Q: What is the target?

A: It is a PIN domain-containing protein from the Terrabacteria group, possibly just one domain of it.

Q: Here is the target sequence: MTVLNAIVDTDVFSCVYVLPRGSDPRTAGWTDALADRRVIISFQTRAEILGGARQKGWGAPRINRLQEILARTPTIHSDNDVVDAYVHLSAECREVGHPLHEKIHTADRWIAACAIAKGVELFSGDAIFHGVPNLNVHS

Here are the starting antibody's heavy and light variable domains: VH: QVQLVQSGAEVKKPGASVKVSCKAFGYTFTSYRIHWVRQAPGQGLEWVGWIGHNYDVAKYAQKFQGRVTMTRDTSISTAYMELSRLRSDDTAVYYCARAKRSGYKNALDVWGQGTMVTVSS VL: DIQMTQSPSSVSASVGDRVTIACRASQDIRKYLNWYQQRPGKAPQLLIYAASTLRSGVPSRFSGSGSGTDFTLTINSLQPEDFATYYCQQSFSPTYTFGGGTKLEIK

Predicted complex (target, then binder):
């Protein structure tokens, strides 16, 4: 039986797997939709999660739990396919004026590039991913 | 020479399953997705889905979700499409075709010869 | 899913004629529009990708135009080998869809 993969952005991953419940009202819906999926994150999301924990000064027990969660979470890295997707996405968004081309959205652009390159559905509540070619988004 | 070669024609009864193969030659198999497109007699082209590699999972058209399974064996550069619980309106020629994952060159640029699947009682 | 509407469903024309086939997408697909030719009993063949780029080896009498939602395929100076069915198809979405086809018949 084939388990479908799903890539989650930083907010979805944090709300469903890392943070205490009640942080986002959409958490229940995401939890249900992800229940039978193999959850994957981008290298970008991995960096953001670890960076946030450091910035907030998490103690050793919380860091250890986070490391256990991350150890069982597959990560898409910036291989040639991901880089190619990023380059095409950046150029096209600039050409048509989609906000994802803007420097401030570089993190989201890498997340989208991972999803596009690997053909994996992206779970995100962020409207910035609407209208992105070759991207399948679950809101 | 880039080429996709499909398995031969199949005749099946309603309720059965069929598995069609598509063998790739002359290019790096994992650089492209394999898509499946069918055409019932006298009808237009209908997209069934695609199979990728690595993290890629198959993607299926909504009407086939739950009845189709696409797999691959990269060691022999071969993709497979299995359609279950066949019914008479599944009678069609089934084509495989390749496409890049993204970018403006993601058209179906090379097609297999087609496999006729006939479902009759 | 992105719906693709082709018109007309059939065209009757003579050798030497100019033929135009229309394709409309249910949403903006930018230039992710491809055209295929299918001769009877044969697999489809890619003619045009990215709305207007001819595949290598395709005669220059074929041209494509459009962007967004409205696209056209034009055949100038129709030849006997051009009598076939033509399909548009969008590749903007991970879930590809085809137009209903346009059968080009000899008058």
């Amino acid at each position: 039986m084939t388990v479908l993969n799903a890539i989650v952005d930083t907010d979805v991953f944090s709300c469903v797997y890392v943070l205490p419940r009640g942080s986002d009202p959409r958490t229940a819906g995401w939890t249900d939709a992800l229940a039978d999926r193999r959850v994957i994150i981008s290298f970008q999301t991995r960096a953001e999660i670890l960076g946030g924990a450091r910035q907030k000064g998490w103690g050793a027990p919380r860091i250890n739990r986070l490391q256990e969660i991350l150890a069982r979470t597959p990560t898409i890295h910036s291989d040639n396919d991901v880089v190619d997707a990023y380059v095409h996405l950046s150029a096209e968004c600039r050409e048509v004026g989609h906000p994802l081309h803007e420097k401030i959205h570089t993190a989201d652009r890498w997340i989208a590039a991972c999803a596009i390159a690997k053909g994996v559905e992206l779970f995100s509540g962020d409207a910035i991913f609407h209208g992105v070619p070759n991207l399948n988004v679950h809101s | 020479q880039v080429q996709l070669v499909q398995s031969g024609a199949e005749v099946k009864k309603p309720g059965a399953s069929v598995k069609v193969s598509c063998k790739a030659f002359g290019y790096t198999f994992t650089s492209y997705r394999i898509h499946w497109v069918r055409q019932a007699p006298g009808q237009g082209l209908e997209w069934v889905g695609w199979i990728g590699h690595n993290y890629d999972v198959a993607k299926y058209a909504q009407k086939f979700q739950g009845r189709v399974t696409m797999t691959r064996d990269t060691s022999i550069s071969t993709a497979y499409m299995e359609l279950s619980r066949l019914r008479s309106d599944d009678t069609a020629v089934y084509y495989c075709a390749r496409a890049k994952r993204s970018g403006y060159k993601n058209a179906l640029d090379v097609w297999g010869q087609g496999t006729m699947v006939t479902v009759s009682s | 899913d992105i719906q693709m509407t082709q018109s007309p469903s059939s065209v009757s024309a003579s050798v030497g004629d100019r033929v135009t086939i229309a394709c409309r997408a249910s949403q903006d697909i930018r230039k992710y529009l491809n055209w295929y030719q299918q001769r009877p009993g044969k697999a489809p063949q890619l003619l045009i990708y990215a709305a207007s780029t001819l595949r290598s080896g395709v005669p220059s009498r074929f041209s494509g135009s459009g962007s967004g939602t409205d696209f056209t395929l034009t055949i100038n100076s129709l030849q006997p080998e051009d009598f076939a069915t033509y399909y548009c198809q969008q590749s903007f979405s991970p879930t590809y869809t085809f137009g209903g086809g346009t059968k080009l018949e000899i008058k």

Where is the site?

A: The modelled site spans helical target residues such as H88, E92 and K118, and loop residues such as G119, P133 and N134. Numbering is sequential along each chain. All structures and effects on binding here are computed, not measured.

Q: What does heavy H53P do in CDR-H2?

A: Computed binding goes down, so the start remains the working design. Proline restricts the backbone, but neither version has a reliable placement on the target, so contacts cannot explain the result.

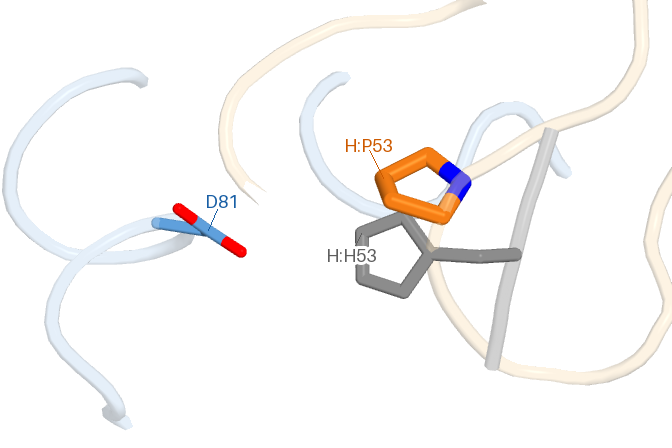
Heavy H53P near target D81, with the old side chain gray, the new one orange and the target's residues blue. Only one of the repeated predictions is pictured each time, with dashes for its possible hydrogen bonds; some don't hold up in repeat predictions, and the text doesn't count them.

Q: And heavy N106Y, in CDR-H3?

A: It is predicted to weaken binding and is dropped. Tyrosine is much bulkier, though with both placements uncertain the cause is unclear.

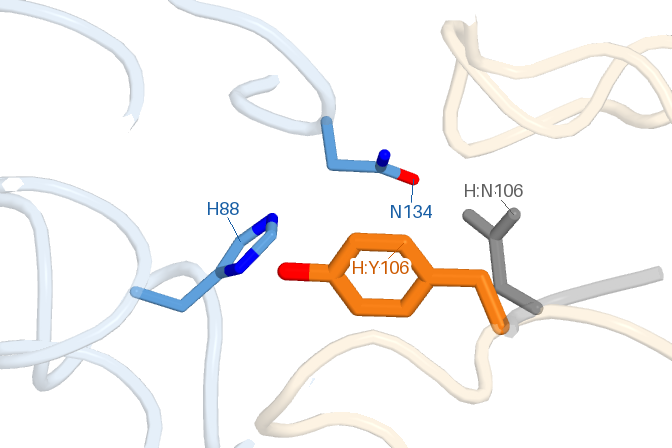
Heavy N106Y with target H88 and N134.

Q: What about heavy V57N, in CDR-H2?

A: Computed binding goes up, and this mutant becomes the working design. The antibody now has a credible placement, with the asparagine hydrogen-bonding to the backbone of target N5. Valine's side chain cannot make that bond, which may explain the gain.

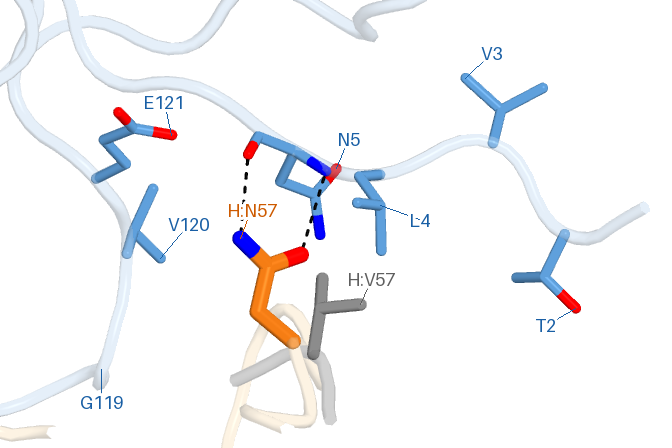
Heavy V57N with target N5, G119 and their neighbours.

Q: How does light F92L fare in CDR-L3?

A: The mutant is expected to be a far weaker binder, so F92 stays. Phenylalanine rests against target P133 while its backbone bonds to that of target N134. With leucine the placement becomes uncertain, suggesting that the flat ring suits the proline better.

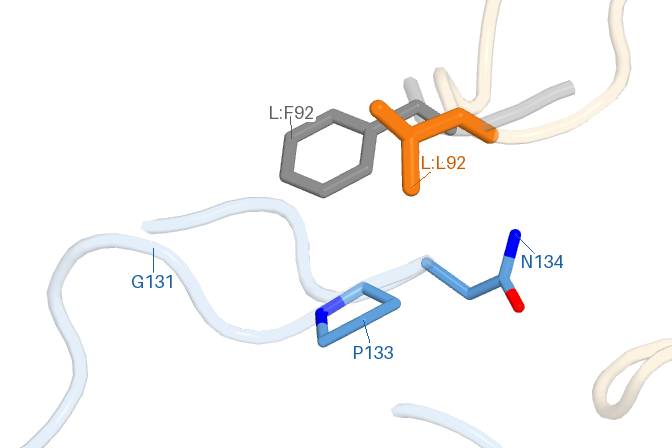
Light F92L with target G131, P133 and N134.

Q: And heavy G103L, in CDR-H3?

A: Computed binding falls sharply. Glycine only grazes target H88 and N134, and the mutant has no dependable placement. There may be little room for a side chain.

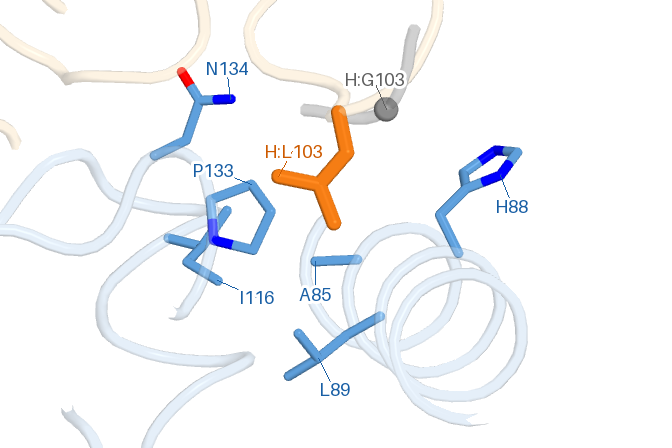
Heavy G103L with target residues including H88 and N134.

Q: What about its neighbour, heavy Y104G?

A: This is predicted to weaken binding greatly. Tyrosine lies against target E92, and without it the binding geometry is unclear. Glycine probably removes useful packing and loosens the loop.

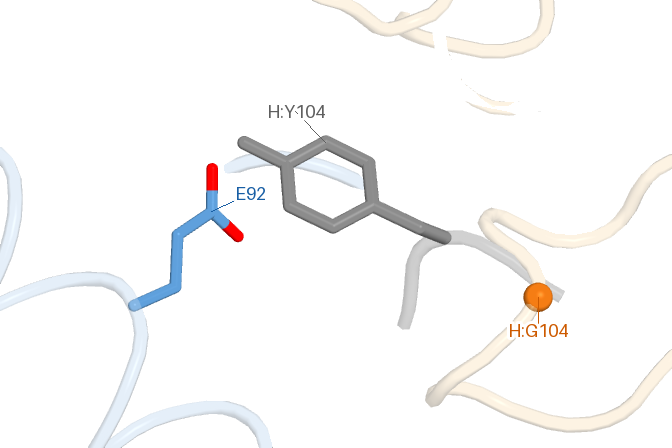
Heavy Y104G laid onto the working design's pose, with target E92.

Q: And heavy G103Y?

A: Computed binding drops steeply, so CDR-H3 stays as it is. Glycine's slight contact with target H88 and N134 again gives way to an uncertain placement. Leucine and tyrosine both fare badly, suggesting a need for glycine's smallness or backbone freedom.

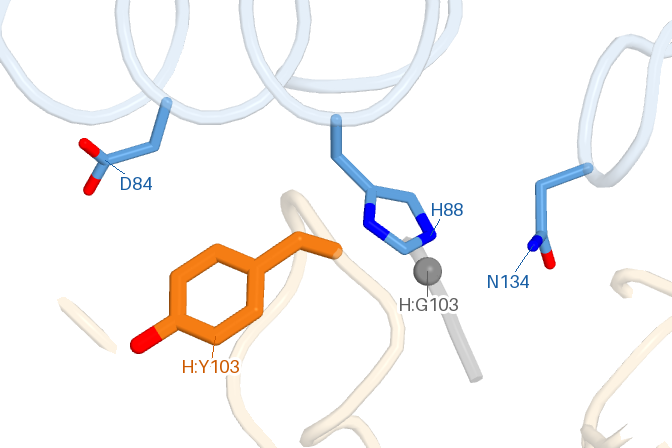
Heavy G103Y with target D84, H88 and N134.

Q: What does heavy R33F do in CDR-H1?

A: Computed binding rises greatly, and the change joins heavy V57N in the working design. Arginine's hydrogen bond to the target I116 backbone is replaced by packing against target K118 and G119. Glycine leaves the backbone exposed, which plausibly suits a flat ring.

Nearby, heavy N54 gains a hydrogen bond to target K118. Heavy R101 trades its salt bridge with target D81 and its bond to the target A117 backbone for packing on target I116 and a bond to the target N134 backbone.

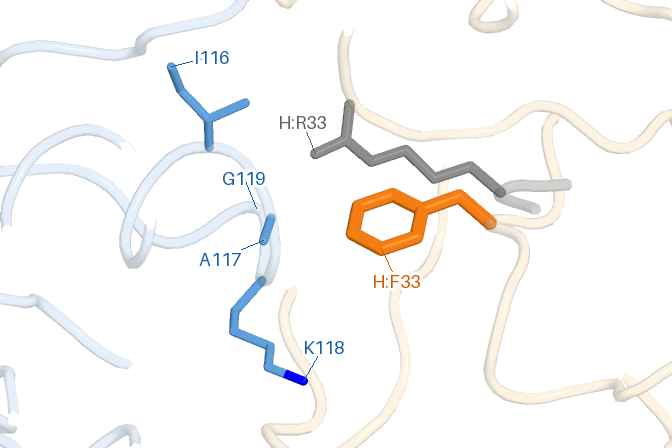
Heavy R33F with target I116, A117, K118 and G119.

Q: And heavy R101G, in CDR-H3?

A: A much weaker binder is expected, so R101 is kept. Arginine lies along target I116, A117 and N134 and bonds to the N134 backbone, whereas glycine scarcely reaches I116 and N134. Heavy S102 and light R30 also lose packing, and a new contact between heavy Y55 and target V120 apparently cannot compensate.

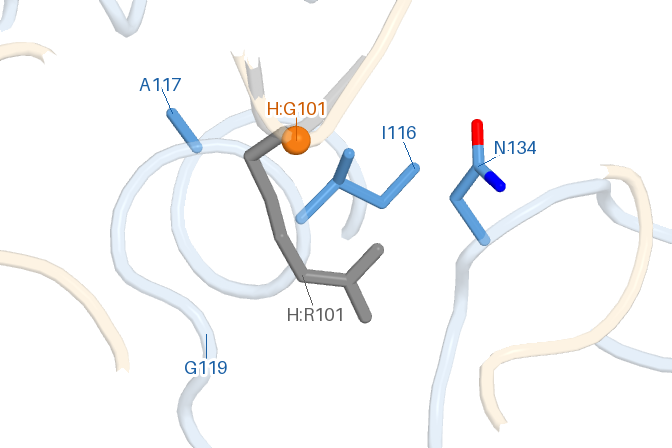
Heavy R101G with target I116, A117, G119 and N134.

Q: What happens with heavy F33N?

A: Computed binding goes far down, and F33 stays. Asparagine makes no lasting contact where the ring covers target K118 and G119, and heavy N54 loses its bond to that lysine. Heavy R101 regains its salt bridge with target D81, so that pairing seems less valuable than the ring's packing.

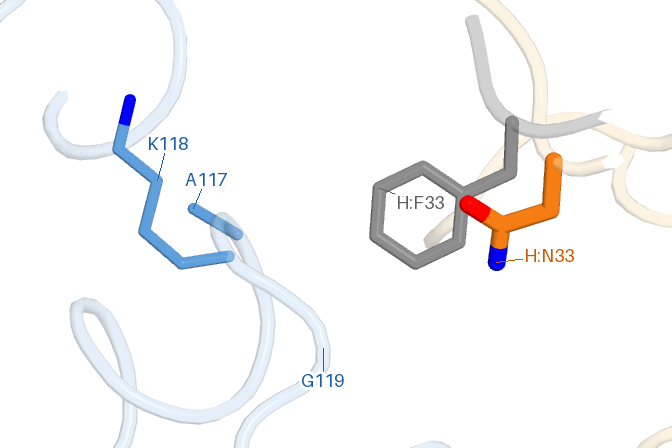
Heavy F33N with target A117, K118 and G119.

Q: How about heavy D56S, in CDR-H2?

A: It is predicted to weaken binding severely and is set aside. The mutant cannot be placed reliably, yet aspartate only brushes target T2, so the contacts do not explain the loss.

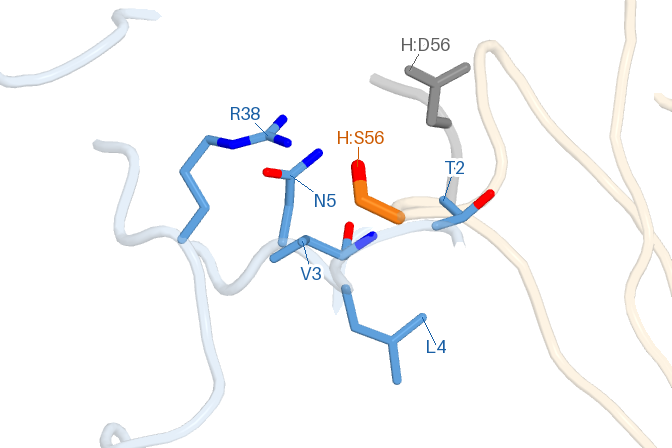
Heavy D56S laid onto the working design's pose, with target residues including T2 and R38.

Q: And heavy N54E, in the same loop?

A: This mutant is expected to be a far stronger binder and becomes the working design. The hydrogen bond to target K118 becomes a salt bridge with added packing, which seems to outweigh the like charge of nearby target D79.

Heavy Y55 gains packing on target V120, light F92 on target G131, and light K31 pairs with target E95. Light R30 loses contact with target P133, and light Y32 its hydrogen bond to target E92.

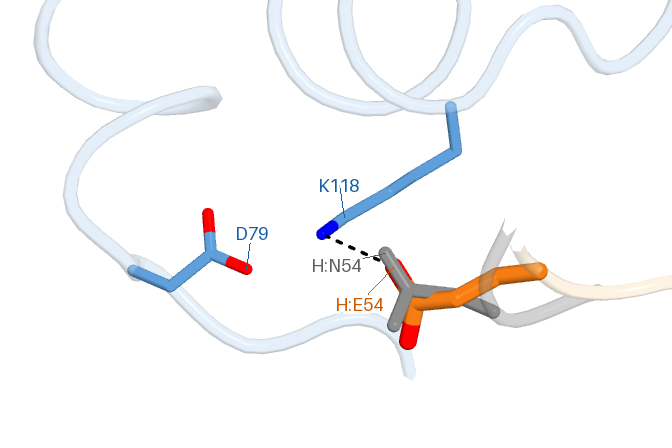
Heavy N54E with target D79 and K118.

Q: What does light S93N do in CDR-L3?

A: Computed binding is about the same, so S93 stays. Serine only skims target N134 and asparagine makes no persistent contact, so little seems to depend on either side chain.

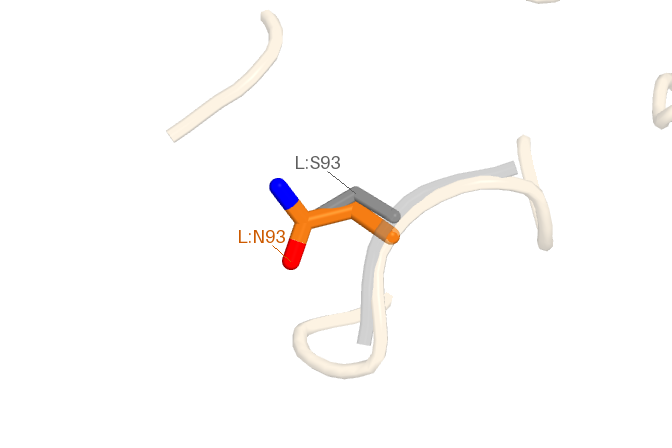
Light S93N, with no target residue close enough to draw.

Q: And nearby light S91D?

A: Computed binding falls a long way, and the change is dropped. The residue's backbone bond to target N134 survives, and heavy K100 gains a salt bridge with target D81. However, light K31, F92 and P94 lose contacts with target E95, G131 and L135 respectively. The added charge may shift the light chain's loops.

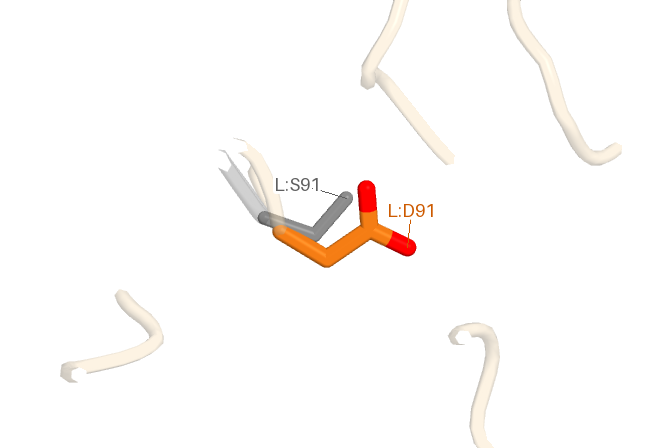
Light S91D, with no target residue close enough to draw.

Q: What about light Y32R, in CDR-L1?

A: It is predicted to weaken binding, so Y32 stays. Tyrosine hydrogen-bonds to target H88 and sits against target E92 and P133. Arginine keeps the P133 contact and forms a salt bridge with E92, but loses the H88 bond. Heavy R101 gains a backbone bond to target N134, while heavy Y55, Y104 and N106 lose contacts. The ring probably supports the surrounding interface better.

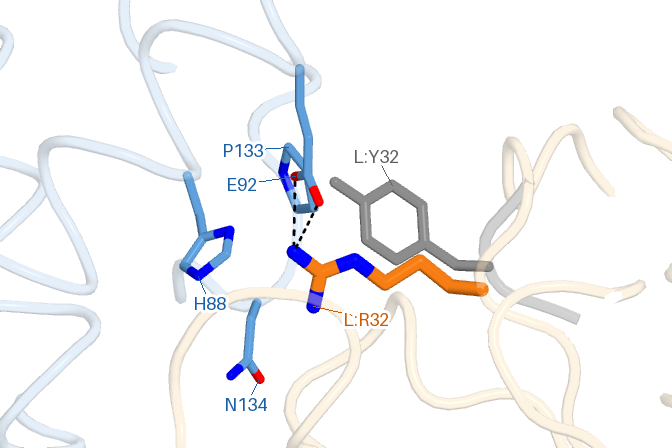
Light Y32R with target H88, E92, P133 and N134.

Q: Which design is best overall?

A: The one carrying heavy R33F, N54E and V57N, which is predicted to bind far more strongly than the start. Its sequence is: VH: QVQLVQSGAEVKKPGASVKVSCKAFGYTFTSYFIHWVRQAPGQGLEWVGWIGHEYDNAKYAQKFQGRVTMTRDTSISTAYMELSRLRSDDTAVYYCARAKRSGYKNALDVWGQGTMVTVSS VL: DIQMTQSPSSVSASVGDRVTIACRASQDIRKYLNWYQQRPGKAPQLLIYAASTLRSGVPSRFSGSGSGTDFTLTINSLQPEDFATYYCQQSFSPTYTFGGGTKLEIK

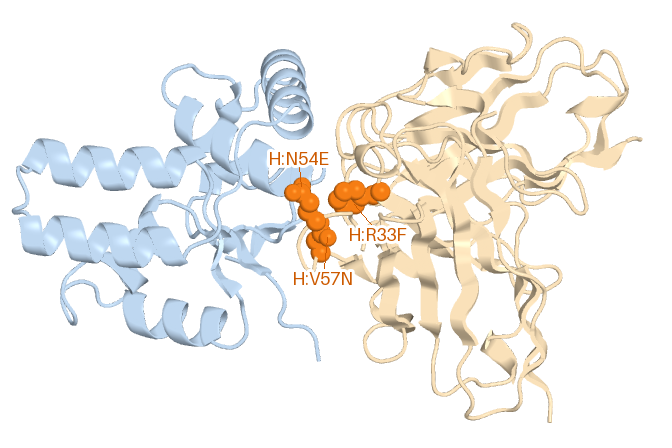
The final complex, with the target pale blue, the binder pale orange and the side chains that differ from the start as orange spheres.

Q: What does this target want from a binder?

A: Around target K118 and G119, the predictions favor aromatic packing from heavy F33, W50 and Y55, an acidic side chain at heavy 54, and a hydrogen-bonding one at heavy 57, which in the final model bonds to the target K118 backbone. The long heavy R101 reaches the backbone of target I116 and A117.

Around target H88, E92 and P133, they favor rings at light 32, light 92 and heavy 104. Basic light R30 and K31 pair with target E92 and E95, while heavy N106 and the CDR-L3 backbone hydrogen-bond to target N134.

They disfavor bulk at heavy 103, tyrosine at heavy 106, proline at heavy 53, serine at heavy 56 and aspartate at light 91, as well as giving up a well-packed ring, even for a salt bridge.